Client: The target is a YdhG-like domain-containing protein from Actinomycetes: MGKFAPVEEYVAGLATGPFRDIVEKLIPLIDAALPDANSAVYHQAPTWSAGEAPGKGPVCYVRAYSKYVTFGFWRGQELDDPSGRLQPGARIMGQAKLASVDEIDEKLFADWLKQAGELEAAELAKA

The starting minibinder is: MKLKTKIIIKAPKQGLKIEIEEYEDENGLIFYIVKITQTTENGSSSVTIRLAWSQIDDFVFKLLISIDDPDIEETFIDYEKLQ

Backbone model:
Amino acid sequence: MGKFAPVEEYVAGLATGPFRDIVEKLIPLIDAALPDANSAVYHQAPTWSAGEAPGKGPVCYVRAYSKYVTFGFWRGQELDDPSGRLQPGARIMGQAKLASVDEIDEKLFADWLKQAGELEAAELAKA
Amino acid sequence: MKLKTKIIIKAPKQGLKIEIEEYEDENGLIFYIVKITQTTENGSSSVTIRLAWSQIDDFVFKLLISIDDPDIEETFIDYEKLQ
């Protein structure tokens, strides 16, 4: 089994600019909200997982694209989101797309992260 | 067989359309039909696969994260709420 790159390596590969700024601000926010999660570059994206390996009990991910940064949650549709900023994805996934650091709401995002981490921990406990 | 939801993802710069349909069979089992269509100047081709509920999250993540198209369009339809 190969190992996955650390999240810092993903950041080092980003061009200087607003999308790198977003990712650099999100990482410590996610780390603080999910202190027991494992982080790694999983399939080209920084991913936070509740299980013992990347992608096992995945909670959320961040990915910079050409026009935005995606902040995605595997259980995004199960979160209580009073802002309505999470867009639905497949099954129960959901995500927000960010174009500037001004769109980062630290209190709202910390609440999303807390809920998502608790949901995924509960799912892993059923195994 | 009941169609519950559909997501349509269009990546026009790459000529790609991805359709993900969520179905419930007569026994209450949930499954997904994923159709990927690529259109070029020479025509159109597609592949269709059936995925279980346990396969869909990882598949969708891996497929969508590889697409970097600034003109991408995503449409979500909940057929149970079109009453």
């Amino acid at each position: 089994m190969g190992k996955f790159a650390p999240v810092e390596e993903y950041v080092a590969g980003l061009a200087t600019g607003p999308f790198r700024d977003i990712v650099e601000k999100l990482i410590p926010l996610i780390d603080a909200a999910l202190p027991d999660a494992n982080s790694a570059v999983y399939h080209q994206a920084p991913t936070w997982s509740a299980g013992e390996a990347p992608g096992k009990g995945p909670v959320c991910y961040v990915r910079a694209y050409s026009k935005y940064v995606t902040f995605g949650f595997w259980r995004g549709q199960e979160l209580d989101d009073p802002s309505g900023r999470l867009q639905p994805g497949a099954r129960i996934m959901g995500q927000a797309k960010l174009a500037s650091v001004d769109e980062i709401d630290e209190k709202l995002f910390a609440d999303w992260l807390k809920q998502a981490g608790e949901l995924e921990a509960a799912e892993l406990a059923k195994a | 067989m009941k169609l519950k939801t559909k997501i349509i993802i269009k990546a026009p710069k790459q000529g790609l359309k991805i359709e993900i349909e969520e179905y419930e069979d007569e026994n209450g089992l949930i499954f997904y039909i994923v159709k990927i269509t690529q259109t070029t100047e020479n025509g159109s081709s597609s592949v269709t696969i059936r995925l279980a509920w346990s396969q869909i999250d990882d598949f969708v993540f891996k497929l969508l994260i590889s697409i970097d198209d600034p003109d991408i369009e995503e449409t979500f339809i909940d057929y149970e709420k079109l009453q």

Consultant: Every structure and outcome discussed here is a computational prediction, not a measurement.

Client: Would D57->W in the binder be a gain or a loss for binding?

Consultant: A predicted loss. It replaces a small acid in helix 1 with a bulky aromatic. Neither version has a reliable placement on the target, so contacts cannot explain the result.

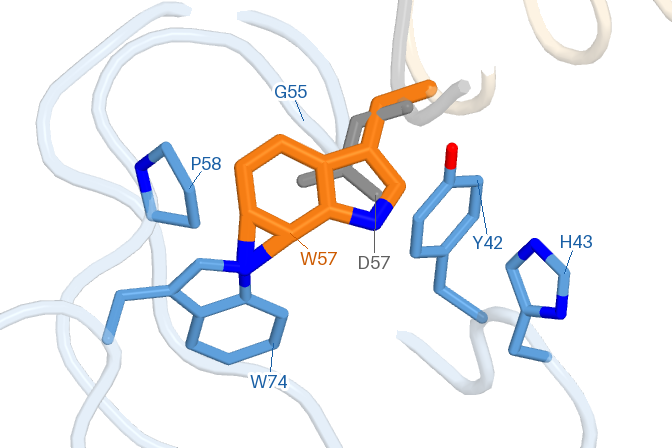
D57->W near target Y42, H43 and W74, with the old side chain gray, the new one orange and target residues blue. Each close-up shows one of several predicted models, with close polar atoms joined by dashes; some don't hold up in repeat predictions, and the text doesn't count them.

Client: Comment on whether I67->M favours or disfavours binding.

Consultant: It is predicted to disfavour binding. This loop residue becomes more flexible while staying hydrophobic, but the binding mode remains uncertain, leaving the cause unclear.

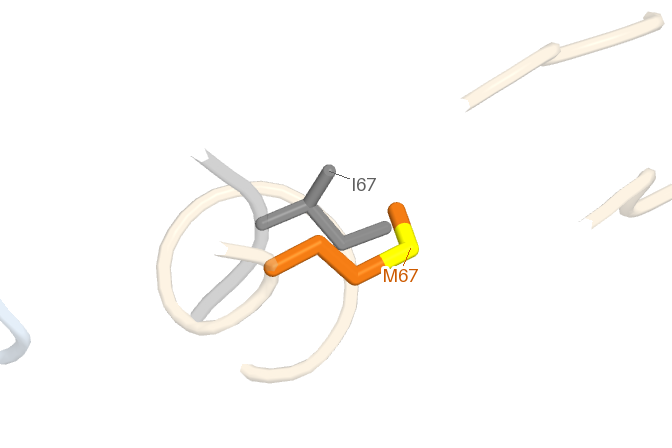
I67->M, with no target residue close enough to draw.

Client: I'm tempted to drop F61->W. Would I miss a better binder?

Consultant: No, drop it; predicted binding declines. The larger ring on helix 1 may be harder to accommodate, though neither design docks convincingly enough to tell.

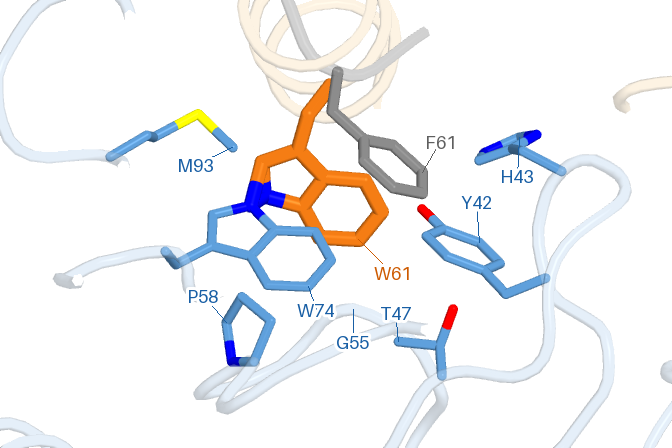
F61->W near target Y42, H43, W74 and M93.

Client: Would I65->M be a gain or a loss?

Consultant: A predicted gain. The binder now takes a defined position, with M65 in helix 1 resting against target H43, A45 and R63 and making a backbone hydrogen bond to R63. Methionine's flexibility may help it settle there. This becomes the current lead.

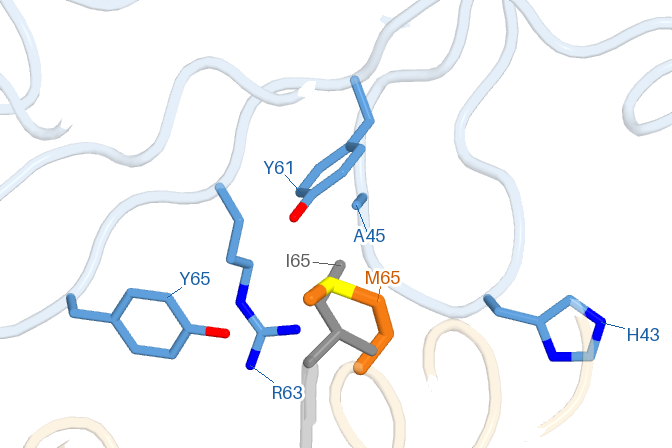
I65->M among target H43, A45, Y61 and R63.

Client: Does adding E74->K favour or disfavour binding?

Consultant: It strongly disfavours modelled binding. Binder E74, in strand 5, only grazes target Q95 and K97, yet with lysine the docking becomes unreliable. Placing a positive charge near that target lysine probably turns attraction into repulsion.

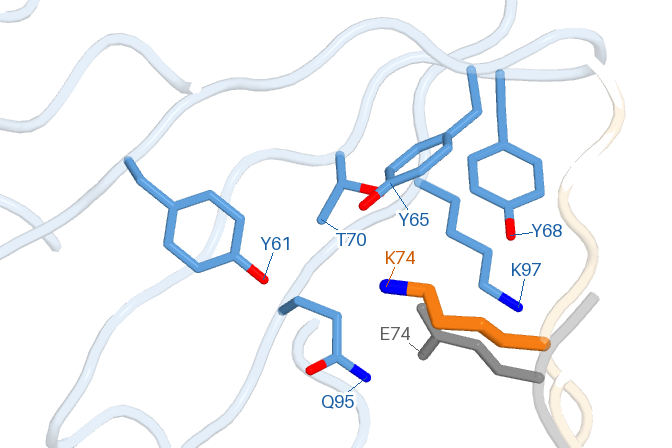
E74->K near target Y68, Q95 and K97.

Client: If I drop K62->Y, am I missing a better binder?

Consultant: No, binding is expected to weaken. K62 in binder helix 1 lies against target H43, and tyrosine leaves no dependable arrangement. A rigid ring may be a poor substitute for lysine's long, flexible, charged chain.

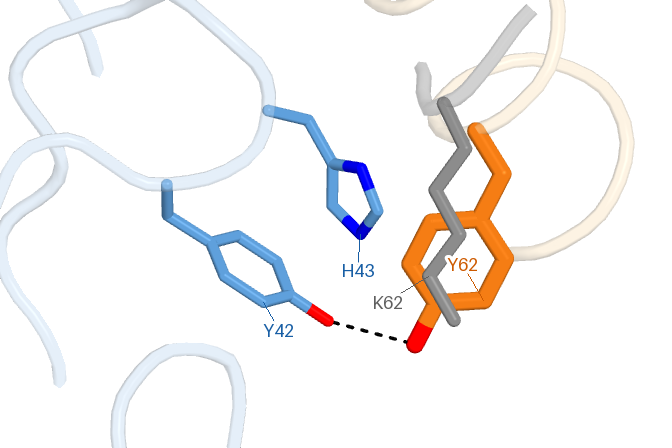
K62->Y beside target Y42 and H43.

Client: Is I7->L a gain or a loss?

Consultant: A computed gain. In strand 1, both side chains sit against target G89 and A90, so the contacts alone don't explain it. Leucine branches farther from the backbone and might fit these small residues better. The current lead now carries I7->L + I65->M.

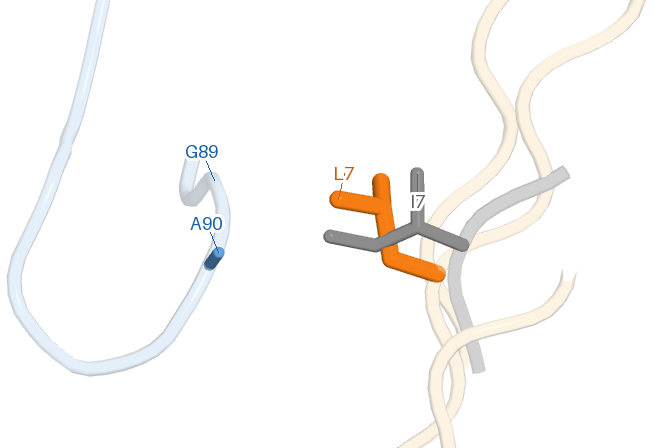
I7->L beside target G89 and A90.

Client: Comment on whether F61->R favours or disfavours binding.

Consultant: It is predicted to disfavour binding heavily. Binder F61 nestles among target Y42, Y61 and W74, whereas the arginine variant has no clear binding mode. That aromatic cluster probably accommodates a hydrophobic ring much better than a charge.

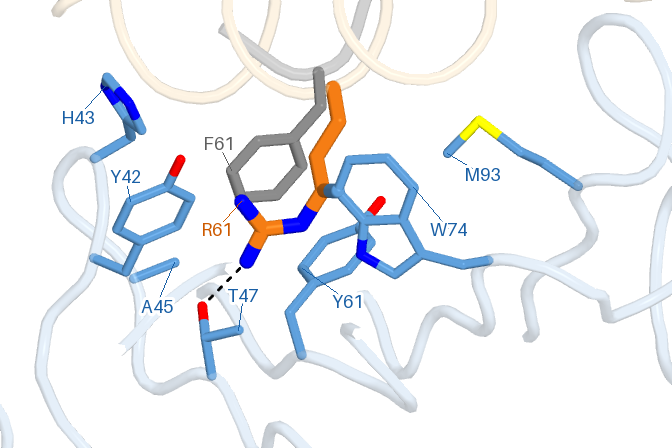
F61->R among target Y42, Y61, W74 and M93.

Client: I'm tempted to drop F61->L. Would that cost me a better binder?

Consultant: No, drop it; modelled binding falls sharply. Leucine is hydrophobic, yet the defined fit against target Y42, Y61 and W74 is gone. With tryptophan and arginine also losing, the site seems to want phenylalanine's particular size and flat shape.

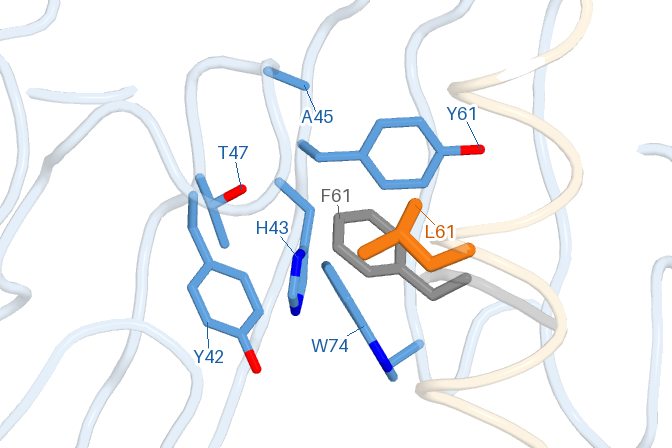
F61->L among target Y42, Y61 and W74.

Client: Would M65->R be a gain or a loss?

Consultant: A large predicted loss. In the current lead, M65 touches target H43, A45, Y61 and R63; with arginine, the binder cannot be placed confidently. Partly burying a positive charge beside target R63 is a plausible cause.

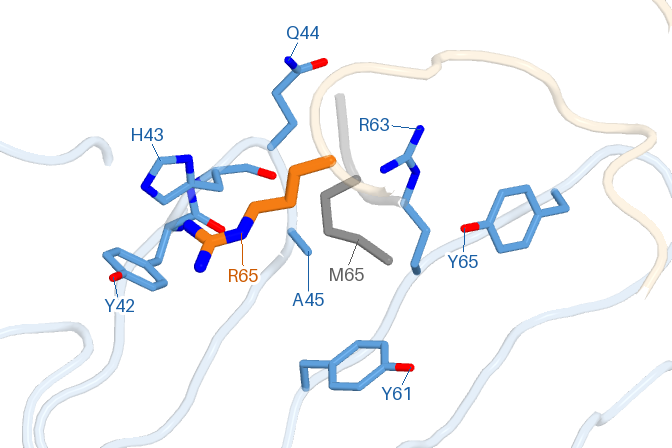
M65->R overlaid near target H43, A45, Y61 and R63.

Client: Does P70->D favour or disfavour binding?

Consultant: It strongly disfavours computed binding. Binder P70 sits in a loop and hydrogen-bonds through its backbone to target S66. Aspartate leaves the docking uncertain, perhaps because proline's ring holds the loop in a useful shape.

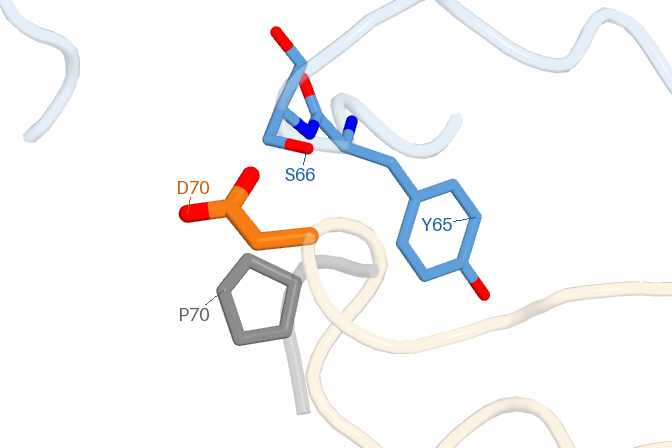
P70->D overlaid near target Y65 and S66.

Client: Would leaving K62->A off the panel mean missing a better binder?

Consultant: No, leave it off; predicted binding drops steeply. Alanine removes most of the side chain that meets target H43, and no reliable complex remains. Since tyrosine also loses, lysine's reach, its charge or both appear to matter.

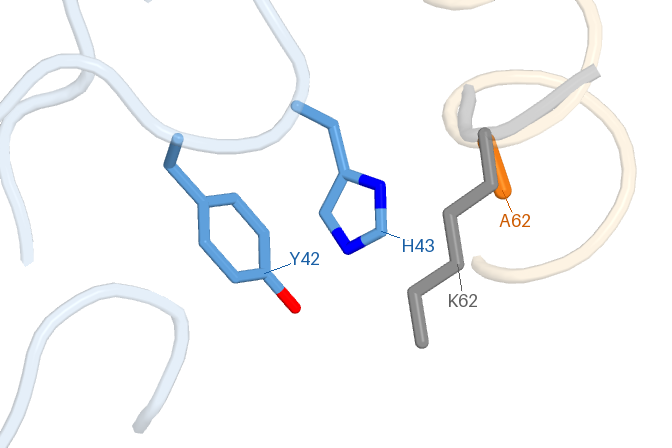
K62->A overlaid beside target Y42 and H43.

Client: Would M65->I be a gain or a loss?

Consultant: A predicted gain, although it restores the starting residue. Binder I65 gives up target H43, keeps A45, Y61 and R63, and adds a backbone hydrogen bond to target Y65. Elsewhere, binder D57 meets target W74, binder D58 hydrogen-bonds to target Y42, and binder D68 touches target Y65. Binder P70 and D71 lose their hydrogen bonds to target S66.

This is now the current lead, differing from the start only by I7->L. Methionine wins alongside binder I7 and isoleucine alongside L7, suggesting that the preference at position 65 depends on how the rest of the binder sits.

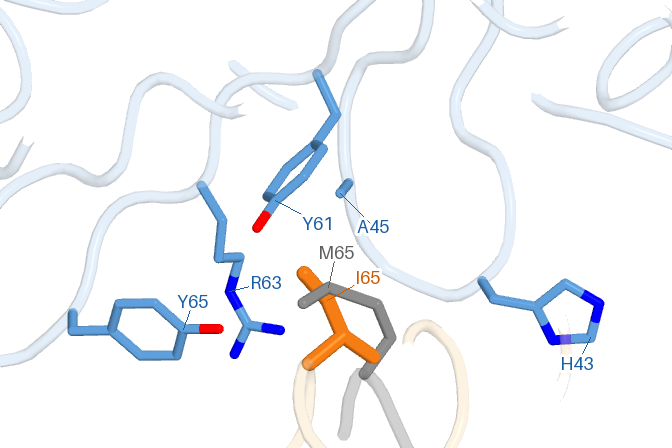
M65->I among target A45, Y61, R63 and Y65.

Client: Comment on whether D57->V favours or disfavours binding.

Consultant: It is expected to disfavour binding greatly. Binder D57 leans on target W74 and forms a salt bridge with target R91. Valine cannot pair with that charge, which may be why the binder loses its defined placement. Tryptophan, the earlier substitute, also lacks the acid.

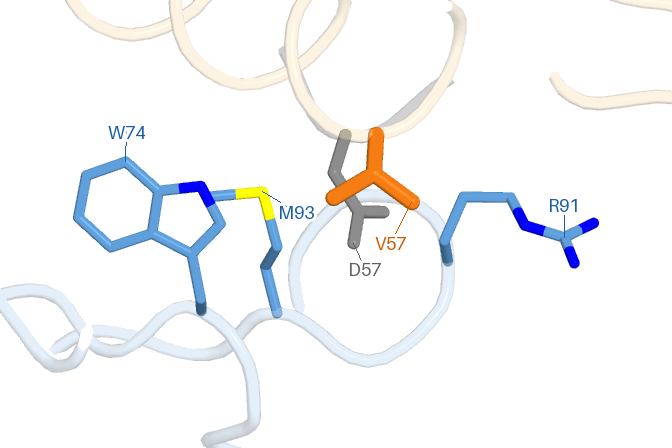
D57->V near target W74, R91 and M93.

Client: I'm tempted to drop T5->K. Would I miss a better binder?

Consultant: Yes, keep it; it is predicted to bind better. T5 in binder strand 1 makes no consistent contact, while the longer lysine brushes target Q77 and R91. Binder I20 also gains contact with target A90. The lysine's touch is light, so the benefit may come from a small shift in seating. The mutation joins the current lead.

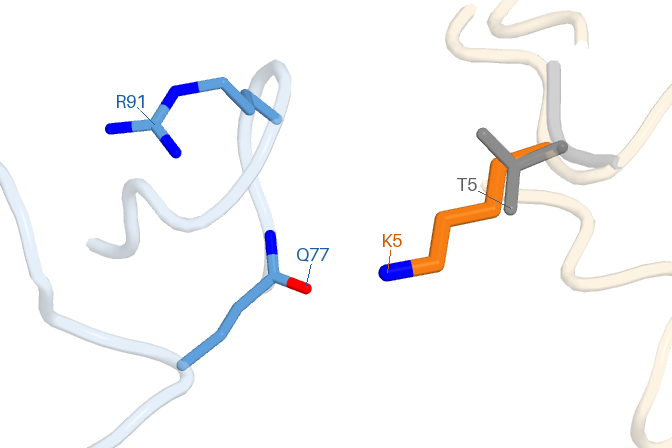
T5->K near target Q77 and R91.

Client: Is P70->W a gain or a loss?

Consultant: A large predicted loss. Binder P70 now rests against target K67, but tryptophan finds no lasting partner. Binder I20 loses target A90, and binder I65 loses both target Y61 and its hydrogen bond to target Y65. New contacts from binder K5, D57 and F61 to target Q77, M93 and A45, respectively, apparently don't compensate. As in the aspartate step, losing proline may reshape the loop.

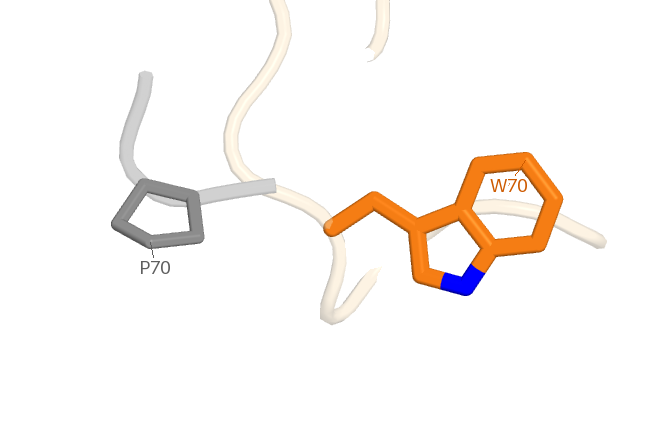
P70->W, with no target residue close enough to draw.

Client: Which design comes out best overall?

Consultant: The one carrying T5->K + I7->L, with a confidently modelled interface and far better predicted binding than the start: MKLKKKLIIKAPKQGLKIEIEEYEDENGLIFYIVKITQTTENGSSSVTIRLAWSQIDDFVFKLLISIDDPDIEETFIDYEKLQ

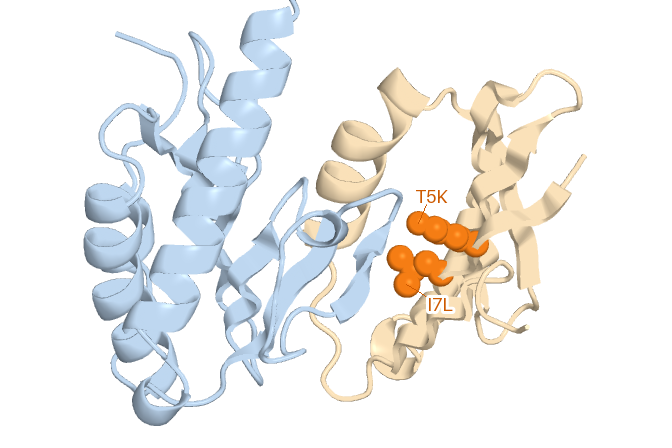
The final complex, with the target pale blue, the binder pale orange and the side chains from T5->K + I7->L as orange spheres.

Client: So what does this target want from a binder?

Consultant: The predictions favour an interface centred on helix 1. Binder F61 supplies a phenyl ring to target Y42, Y61 and W74, while a hydrophobic residue at 65, here isoleucine, meets target A45, Y61 and R63. Around them, the binder offers acidic D57 to target R91, hydrogen-bonding D58 to target Y42, and the long K62 to target H43.

On the binder's strands, the predictions favour leucine at 7 against target G89 and A90, lysine at 5, and glutamate at 74, which forms a salt bridge with target K97 in the final design. In the loop, binder D68 hydrogen-bonds to target S66, and proline is preferred at 70.

They argue against resizing binder F61, putting arginine at 61 or 65, removing the acids at 57 or 74, or replacing K62 or P70.